Biochemist: This site on a HAMP domain-containing protein from Methanospirillum mixes greasy side chains with many glutamates. How does an antibody Fv cover the first without stranding the second away from water?

The target: MNQEGDVNRLLGEVNSLAAHISEGRLFERLDISVYEGLDREIREEINALINAALLPYQFMAEKIRVISTGEIPDRIEEEFSGAFEDTRNNLNQCIDAINLLVSDGLLLTKAMEDGRLDIRTDAGRHQASSVQSSRALIVLLMR

The starting Fv: VH: QVQLQESGPGLVKPSETLSLTCTVSGSSLTDFGVHWVRQPPGKGLEGLGVIKRSGSPLYNSALMSRVTISKDNSKSQVSLKMSSLTAADTAVYYCARALRFSALDVWGQGTTVTVSS VL: DIQMTQSPSSLSASLGDRVTISCSASQGILNLLNWYQQKPDGTVKLLIYYTSSLQSGVPSRFSGSGSGTDYTLTISSLQPEDIATYYCQQGSNARVTFGGGTKLEIK

Modelled complex:
Amino acid sequence: MNQEGDVNRLLGEVNSLAAHISEGRLFERLDISVYEGLDREIREEINALINAALLPYQFMAEKIRVISTGEIPDRIEEEFSGAFEDTRNNLNQCIDAINLLVSDGLLLTKAMEDGRLDIRTDAGRHQASSVQSSRALIVLLMR
Amino acid sequence: QVQLQESGPGLVKPSETLSLTCTVSGSSLTDFGVHWVRQPPGKGLEGLGVIKRSGSPLYNSALMSRVTISKDNSKSQVSLKMSSLTAADTAVYYCARALRFSALDVWGQGTTVTVSS
Amino acid sequence: DIQMTQSPSSLSASLGDRVTISCSASQGILNLLNWYQQKPDGTVKLLIYYTSSLQSGVPSRFSGSGSGTDYTLTISSLQPEDIATYYCQQGSNARVTFGGGTKLEIK
């Protein structure tokens, strides 16, 4: 097979993959199993480039998906660099804030069921917006 | 070339604390995480935990009450401590370097630990 | 922790055969599935990372595929040096877990 035919096949495969990625199909990769030598190596490097760009996004998007179902995901423990690390830290702070709000709500719900009105949330452990929500719950209990 | 080598006692008694060291050469511990993995005789591989490049440890849930992983970047050493040993802790213990997303690309040779009275 | 189920637990095949090993995760793992080869002397090597990326120095007869919860390792033409136990491992969180292993023997 001549070099022009090999390059045209690669271009077709890359164009198809790029179209699928733009449609939100983010797990597809170039098939390397039917290639040898340089043809395989090129496709491996393209897949490595795609992994570097998309895997951090997909990892974080899964946490958001879990939150959207009403569940609280585990924190992201994988380490990243640069902007990916910033996004990871921000998402973990969101997860932490949600956990504290749910914990405070459960404590206050239990207190209401048991007739105990002396339970207070620990506002010093919350982010700024969480503190406002905890204060609202305390006011409700004081009635 | 990055190399990892486990060291520690081969024979320990039940109820004691296991202490293993993984010595890393050819790269800095600030650049990657190091996992501990064990394999009981005739059984499969079992992850114990990781010391992340930041220095924060993370443990697999079954053993987290008994396992401590730490590191010393200046000595290029990662430590595994496991308390309250039983015969079930007899295994080969490996340390391994993690690429991103916990692909363990460099493994030590493993060190055999036997827990026997 | 994410459970990894590997099949078969052992496998006998002839030289030159195409061999396929399956691995299933208890939940989606974002294609963060790695394969390892453990030789009889206990030496462990990474073969494939992120489902299908071939580690440097690994022969091209090894390949990986899969998505979601289901993944495969394929050896296109079995060689004598491929006698080993093969493990899959998920990397979707830092609490890595492994499949039970597949012991590969040559008839």
């Amino acid at each position: 097979m001549n070099q022009e035919g090999d390059v045209n096949r690669l271009l077709g495969e890359v164009n198809s993959l790029a179209a699928h990625i733009s449609e939100g199909r983010l797990f597809e990769r170039l098939d390397i199993s039917v290639y040898e030598g340089l043809d395989r190596e090129i496709r491996e490097e393209i897949n490595a480039l795609i992994n570097a760009a998309l895997l951090p996004y997909q990892f974080m998007a899964e946490k958001i998906r879990v939150i959207s179902t009403g569940e609280i995901p585990d924190r992201i423990e994988e380490e990243f660099s640069g902007a990916f690390e910033d996004t990871r830290n921000n998402l973990n702070q969101c997860i932490d804030a949600i956990n504290l709000l749910v914990s405070d709500g459960l404590l206050l719900t239990k207190a209401m069921e048991d007739g105990r009105l002396d339970i207070r949330t620990d506002a010093g452990r919350h982010q700024a917006s969480s503190v406002q929500s905890s204060r609202a719950l305390i006011v409700l209990l004081m009635r | 070339q990055v190399q990892l080598q486990e060291s520690g006692p081969g024979l320990v008694k039940p109820s004691e604390t296991l202490s293993l060291t993984c010595t890393v050469s050819g790269s800095s511990l600030t650049d990657f995480g190091v996992h501990w993995v064990r394999q009981p005789p005739g059984k499969g591989l079992e992850g114990l935990g990781v010391i992340k490049r930041s220095g924060s440890p993370l443990y697999n849930s079954a053993l987290m009450s008994r396992v401590t992983i730490s590191k010393d970047n200046s000595k290029s050493q990662v430590s595994l401590k496991m308390s309250s040993l039983t015969a079930a802790d007899t295994a080969v213990y490996y340390c391994a370097r993690a690429l991103r997303f916990s692909a363990l690309d460099v493994w030590g040779q493993g060190t055999t630990v036997t827990v026997s009275s | 922790d994410i459970q990894m189920t590997q099949s078969p637990s052992s496998l006998s095949a002839s030289l030159g055969d195409r061999v396929t090993i399956s691995c299933s995760a208890s939940q989606g793992i974002l294609n963060l599935l790695n394969w390892y080869q453990q030789k009889p002397d206990g030496t462990v090597k990474l073969l494939i990372y992120y489902t299908s990326s071939l580690q440097s120095g690994v022969p091209s007869r090894f390949s990986g595929s899969g998505s979601g919860t289901d993944y495969t390792l394929t050896i296109s033409s079995l060689q004598p040096e491929d006698i080993a136990t093969y493990y899959c491992q998920q990397g979707s969180n830092a609490r890595v877990t492994f499949g039970g292993g597949t012991k590969l023997e040559i008839k």

Structural biologist: All structures and binding effects here are computed, with nothing measured. Numbering runs sequentially along each chain, and antibody residues are marked VH or VL.

Biochemist: The first round is VH S102Y + VL L30I. What happens?

Structural biologist: VH S102 grazes target E78, while VL L30 packs on target F27, F59 and E62. Predicted affinity decreases. The tyrosine settles against E78, but VH F101 stops packing there, and the isoleucine loses F27. Either loss could matter.

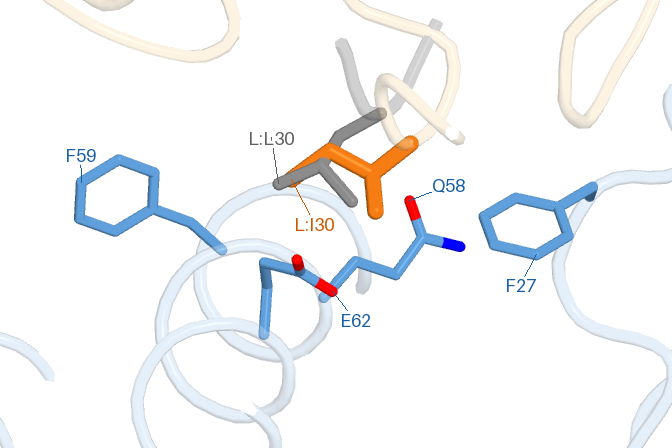
VL L30I near target F27, Q58, F59 and E62, with the old side chain gray, the new one orange and the target blue. In every panel, a dashed line is a polar contact in that particular model; the discussion ignores those that don't recur across predictions.

Biochemist: What about VH S54N + VL L54K?

Structural biologist: VH S54 hydrogen-bonds to target E79 through both backbone and side chain, and VL L54 skims target R40. Predicted affinity decreases sharply, and no reliable pose emerges. Disturbed hydrogen bonds or lysine approaching arginine are only guesses.

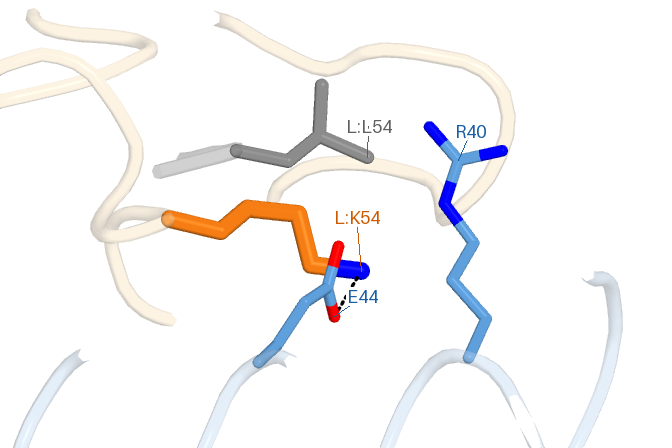
VL L54K beside target R40 and E44.

Biochemist: And VL Y50T + S53M, in CDR-L2?

Structural biologist: The tyrosine rests on target N51 and L55, and the serine brushes N51. Predicted affinity holds about steady. Threonine scarcely reaches the old partners, while methionine meets target E44, N47 and A48, perhaps compensating. The starting design remains the current lead.

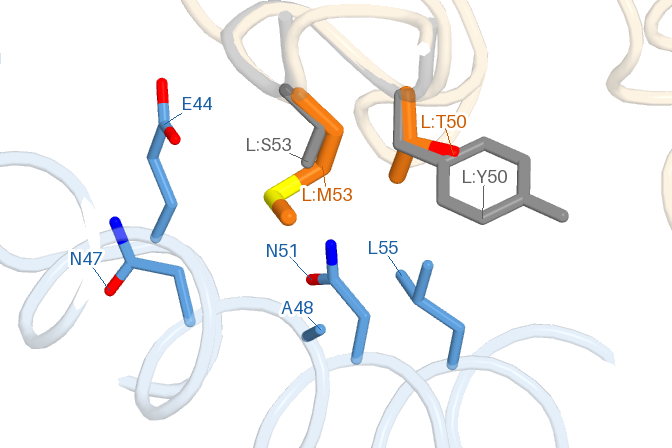
VL Y50T + S53M with target E44, N47, A48, N51 and L55.

Biochemist: How does VH S54K + VL N31Y fare?

Structural biologist: The serine has its two bonds to target E79, and the asparagine lies against target F27. There is little change in predicted affinity. Lysine keeps the backbone bond and trades the other for a salt bridge with target E85, possibly an even exchange. Tyrosine still packs only on F27.

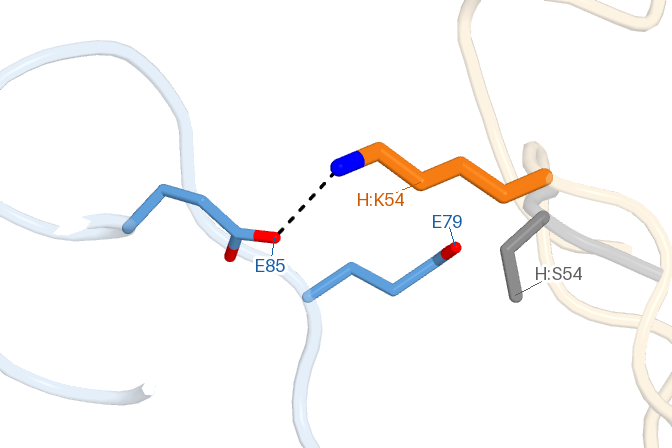
VH S54K near target E79 and E85.

Biochemist: Suppose CDR-L1 takes VL L30W + N31F?

Structural biologist: Both original residues touch target F27, and the leucine also covers F59 and E62. Predicted affinity decreases steeply. Two adjacent aromatics may crowd this surface, but the pose is too uncertain to tell.

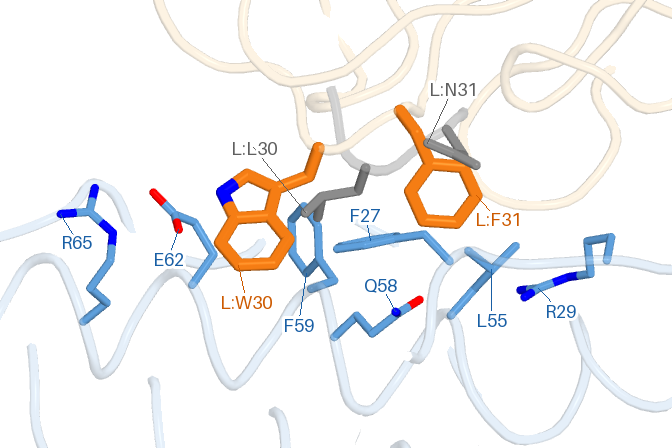
VL L30W + N31F among target F27, R29, L55, Q58, F59, E62 and R65.

Biochemist: What does VH F101D do?

Structural biologist: This CDR-H3 ring nestles among target L55, P56, F59, E78 and F80, and its backbone bonds to E78. With aspartate, predicted affinity decreases. The pose shifts, the new residue bonds to target N51, and VH K52 loses its salt bridge with target E77. A carboxylate presumably suits neither the greasy patch nor its acidic rim.

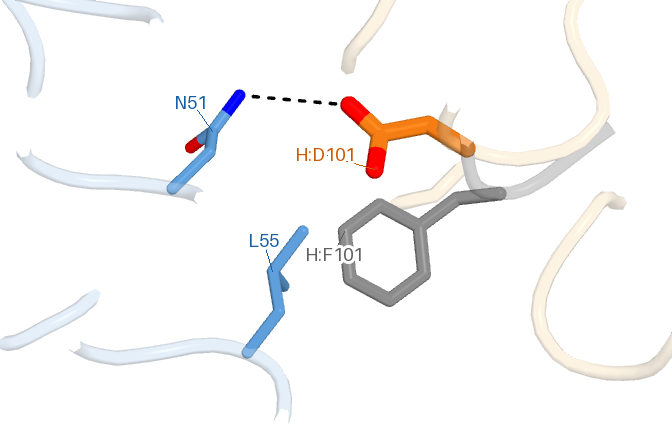
VH F101D near target N51 and L55, with the old binder laid onto the new pose.

Biochemist: How about VH L58W + VL S52Y?

Structural biologist: The leucine leans on target E77, and the serine just reaches target I32. Predicted affinity decreases greatly. Both replacements add bulk, but without a trustworthy pose, a clash is conjecture.

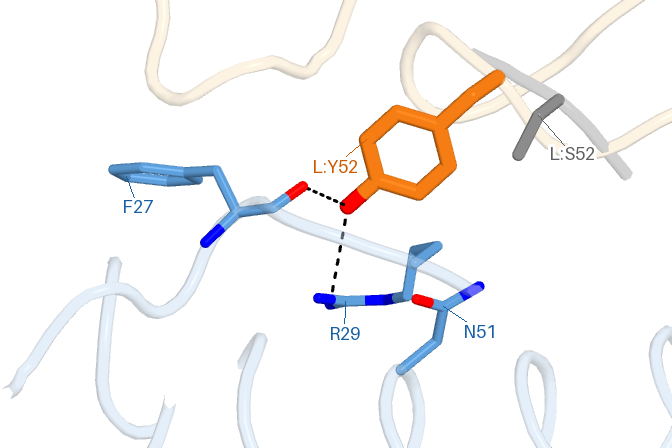
VL S52Y near target F27, R29 and N51.

Biochemist: And VL N31I by itself?

Structural biologist: The asparagine packs on target F27 alone. Predicted affinity increases, making this the current lead. Isoleucine spans F27 and L55, so a compact hydrocarbon probably suits these nonpolar partners better than an amide. The gain comes despite lost packing of VH F101 on target E78 and VL L32 on target F59.

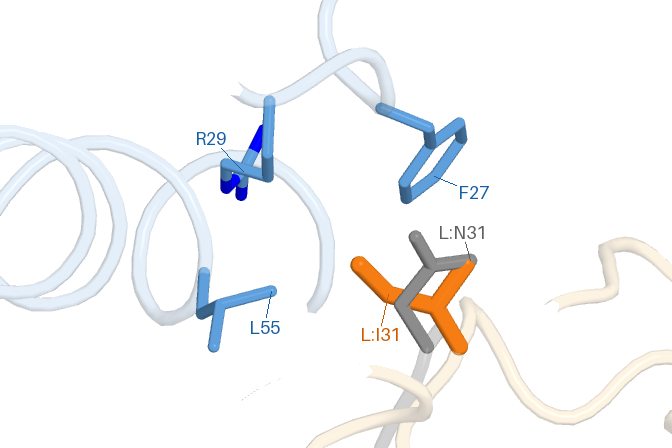
VL N31I with target F27, R29 and L55.

Biochemist: What comes of VH R100L + VL N93D?

Structural biologist: The arginine lightly touches target A52 and P56, and the asparagine grazes target E78. Predicted affinity increases, and both swaps join the current lead. Leucine packs on E78 and F80, VH F101 regains its hold on E78, and aspartate makes no lasting contact. Better nonpolar packing is plausible, though the swaps' shares are unknown.

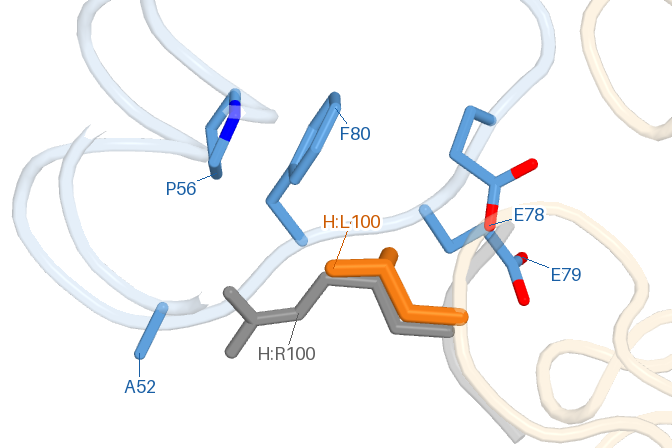
VH R100L among target A52, P56, E78, E79 and F80.

Biochemist: What about VH R53K + VL L32T?

Structural biologist: The arginine forms a salt bridge and a backbone bond with target E79, and bonds to S81 and the F80 backbone. The leucine covers target L55. Here predicted affinity decreases. Lysine gives up the salt bridge and the F80 bond, while threonine leaves L55 for F59. This pair cannot show which change is costly.

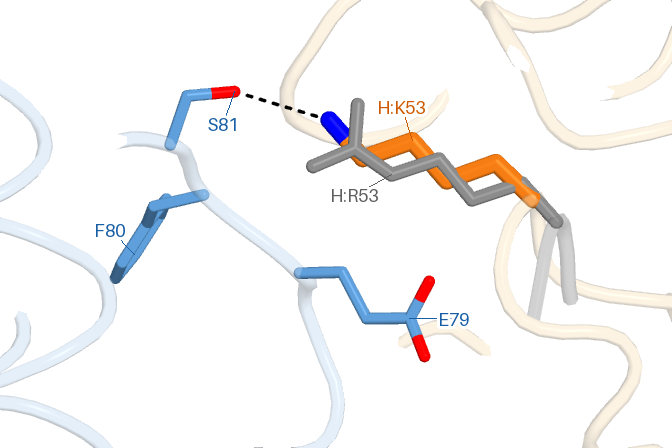
VH R53K beside target E79, F80 and S81.

Biochemist: And VH F101M + VL R95K?

Structural biologist: The phenylalanine fills its patch around target L55, P56, F59 and F80, and the arginine hardly touches target D74. A large decrease in predicted affinity follows. Methionine keeps most partners but misses P56, and lysine has no steady contact. A flexible chain may replace a flat ring poorly, although the lysine could contribute.

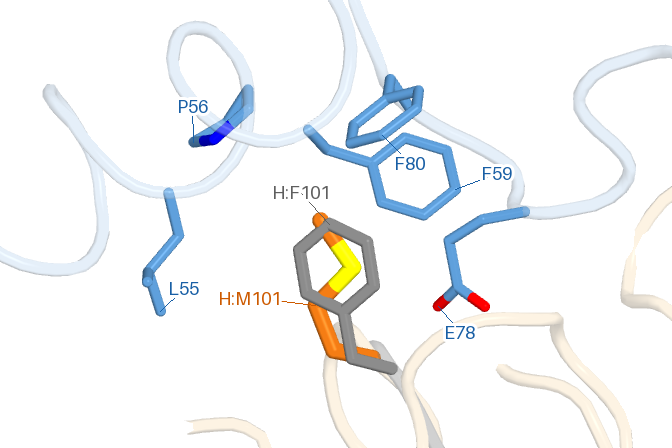
VH F101M among target L55, P56, F59, E78 and F80.

Biochemist: What happens with VH A103I + VL A94L?

Structural biologist: Neither alanine, in CDR-H3 or CDR-L3, touches the target consistently. Predicted affinity increases, and this becomes the current lead. Leucine lies along target E77 and E78, probably using the hydrocarbon portions of those glutamates. Isoleucine still makes no steady contact, but an indirect effect on its loop remains possible.

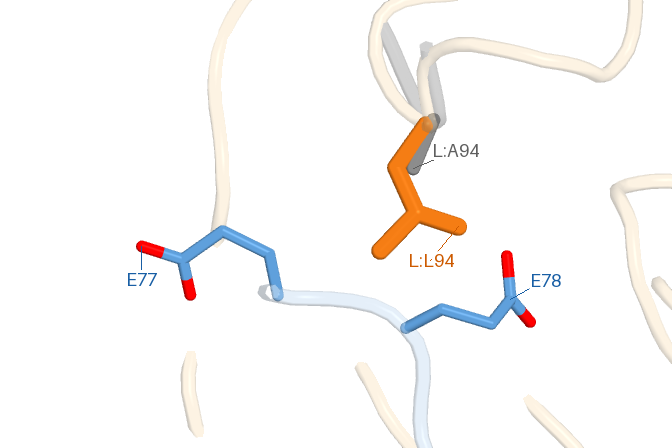
VL A94L beside target E77 and E78.

Biochemist: How does VL I31L + S52M compare?

Structural biologist: The isoleucine spans target F27 and L55, and the serine skims target R29 and I32. Predicted affinity is essentially unchanged, so neither swap is kept. Leucine covers the same pair, suggesting that either isomer fits. Methionine packs on R29, while CDR-H3 loses some contact with target E78.

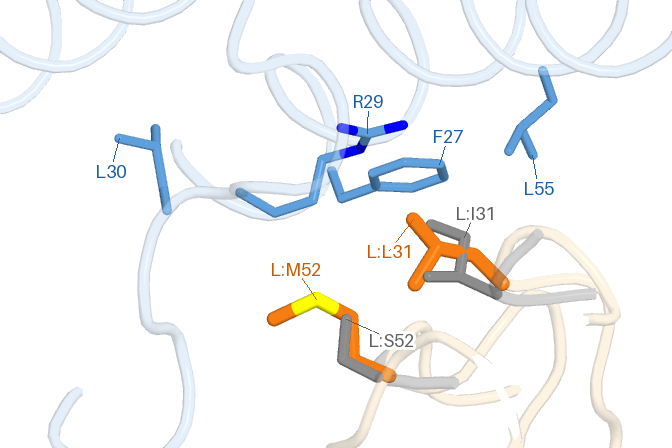
VL I31L + S52M near target F27, R29, L30 and L55.

Biochemist: What does the hydroxyl in VH F101Y do?

Structural biologist: The original ring contacts target L55, P56, F59, E78 and F80. Predicted affinity decreases sharply. Tyrosine keeps the backbone bond but no longer packs on P56 or E78, and a new salt bridge between VL R95 and target D74 fails to compensate. The patch seemingly has little tolerance for a polar tip.

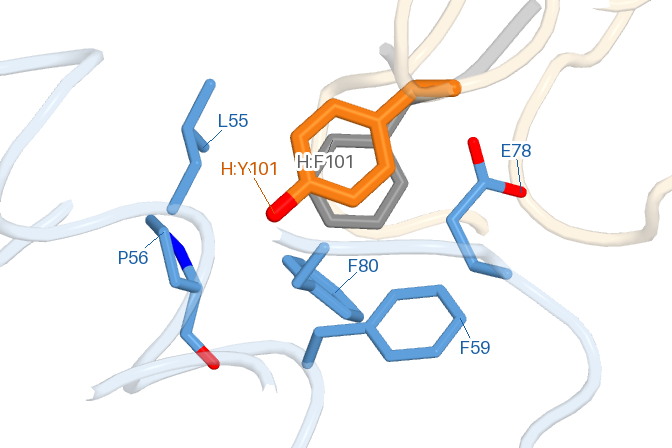
VH F101Y among target L55, P56, F59, E78 and F80.

Biochemist: And VH R53K + L58N?

Structural biologist: The arginine engages target E79, F80 and S81, and the leucine rests on target E77. Predicted affinity barely moves, and the current lead stays. Lysine again lacks the salt bridge and F80 bond, and asparagine only brushes E77. That hints that VL L32T caused the earlier decrease, though the background design differs.

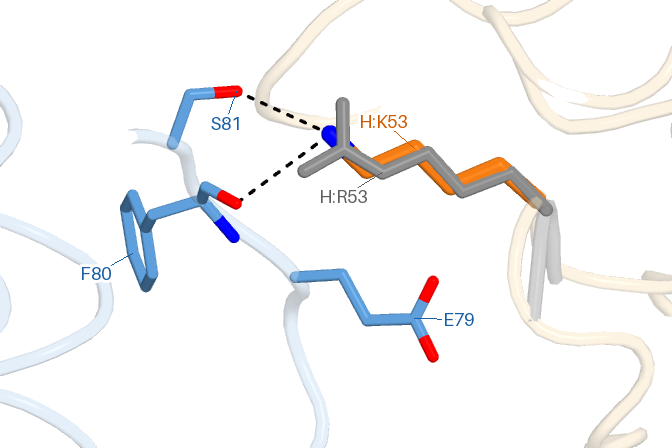
VH R53K with target E79, F80 and S81.

Biochemist: Which design is best overall?

Structural biologist: The one carrying VH R100L + A103I and VL N31I + N93D + A94L. Its modelled interface is confident, and predicted affinity increases greatly over the start.

Its sequences: VH: QVQLQESGPGLVKPSETLSLTCTVSGSSLTDFGVHWVRQPPGKGLEGLGVIKRSGSPLYNSALMSRVTISKDNSKSQVSLKMSSLTAADTAVYYCARALLFSILDVWGQGTTVTVSS VL: DIQMTQSPSSLSASLGDRVTISCSASQGILILLNWYQQKPDGTVKLLIYYTSSLQSGVPSRFSGSGSGTDYTLTISSLQPEDIATYYCQQGSDLRVTFGGGTKLEIK

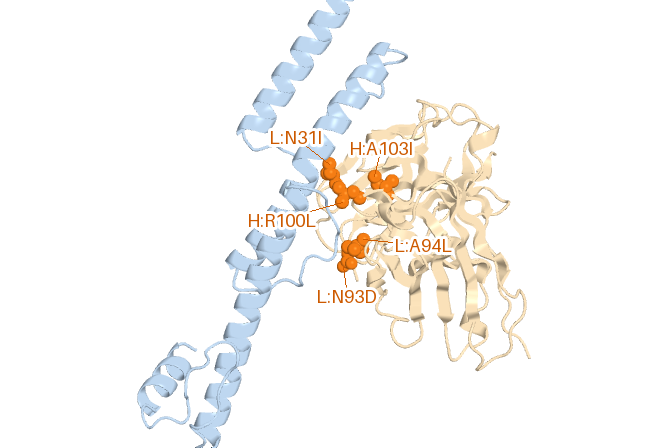
The whole final complex, with the target pale blue, the binder pale orange and side chains that differ from the start as orange spheres.

Biochemist: So what does this target want?

Structural biologist: The predictions favor phenylalanine at VH 101, against target L55, P56, F59 and F80, surrounded by aliphatic side chains. That means isoleucine or leucine at VL 31 across target F27 and L55, with leucine retained at VL 30 and 32. Leucines at VH 100 and VL 94 cover target E77, E78 and F80, though each arrives with a second swap.

On the polar side, VH K52 pairs with target E77, while VH R53 and S54 hydrogen-bond to target E79. Those two appear more tolerant, since each accepts lysine in one combination.

The predictions argue against charge or a hydroxyl at VH 101, and probably methionine too. Less certainly, they disfavor shrinking VL L32 or introducing large aromatics in pairs, whether at VL 30 and 31 or at VH 58 and VL 52.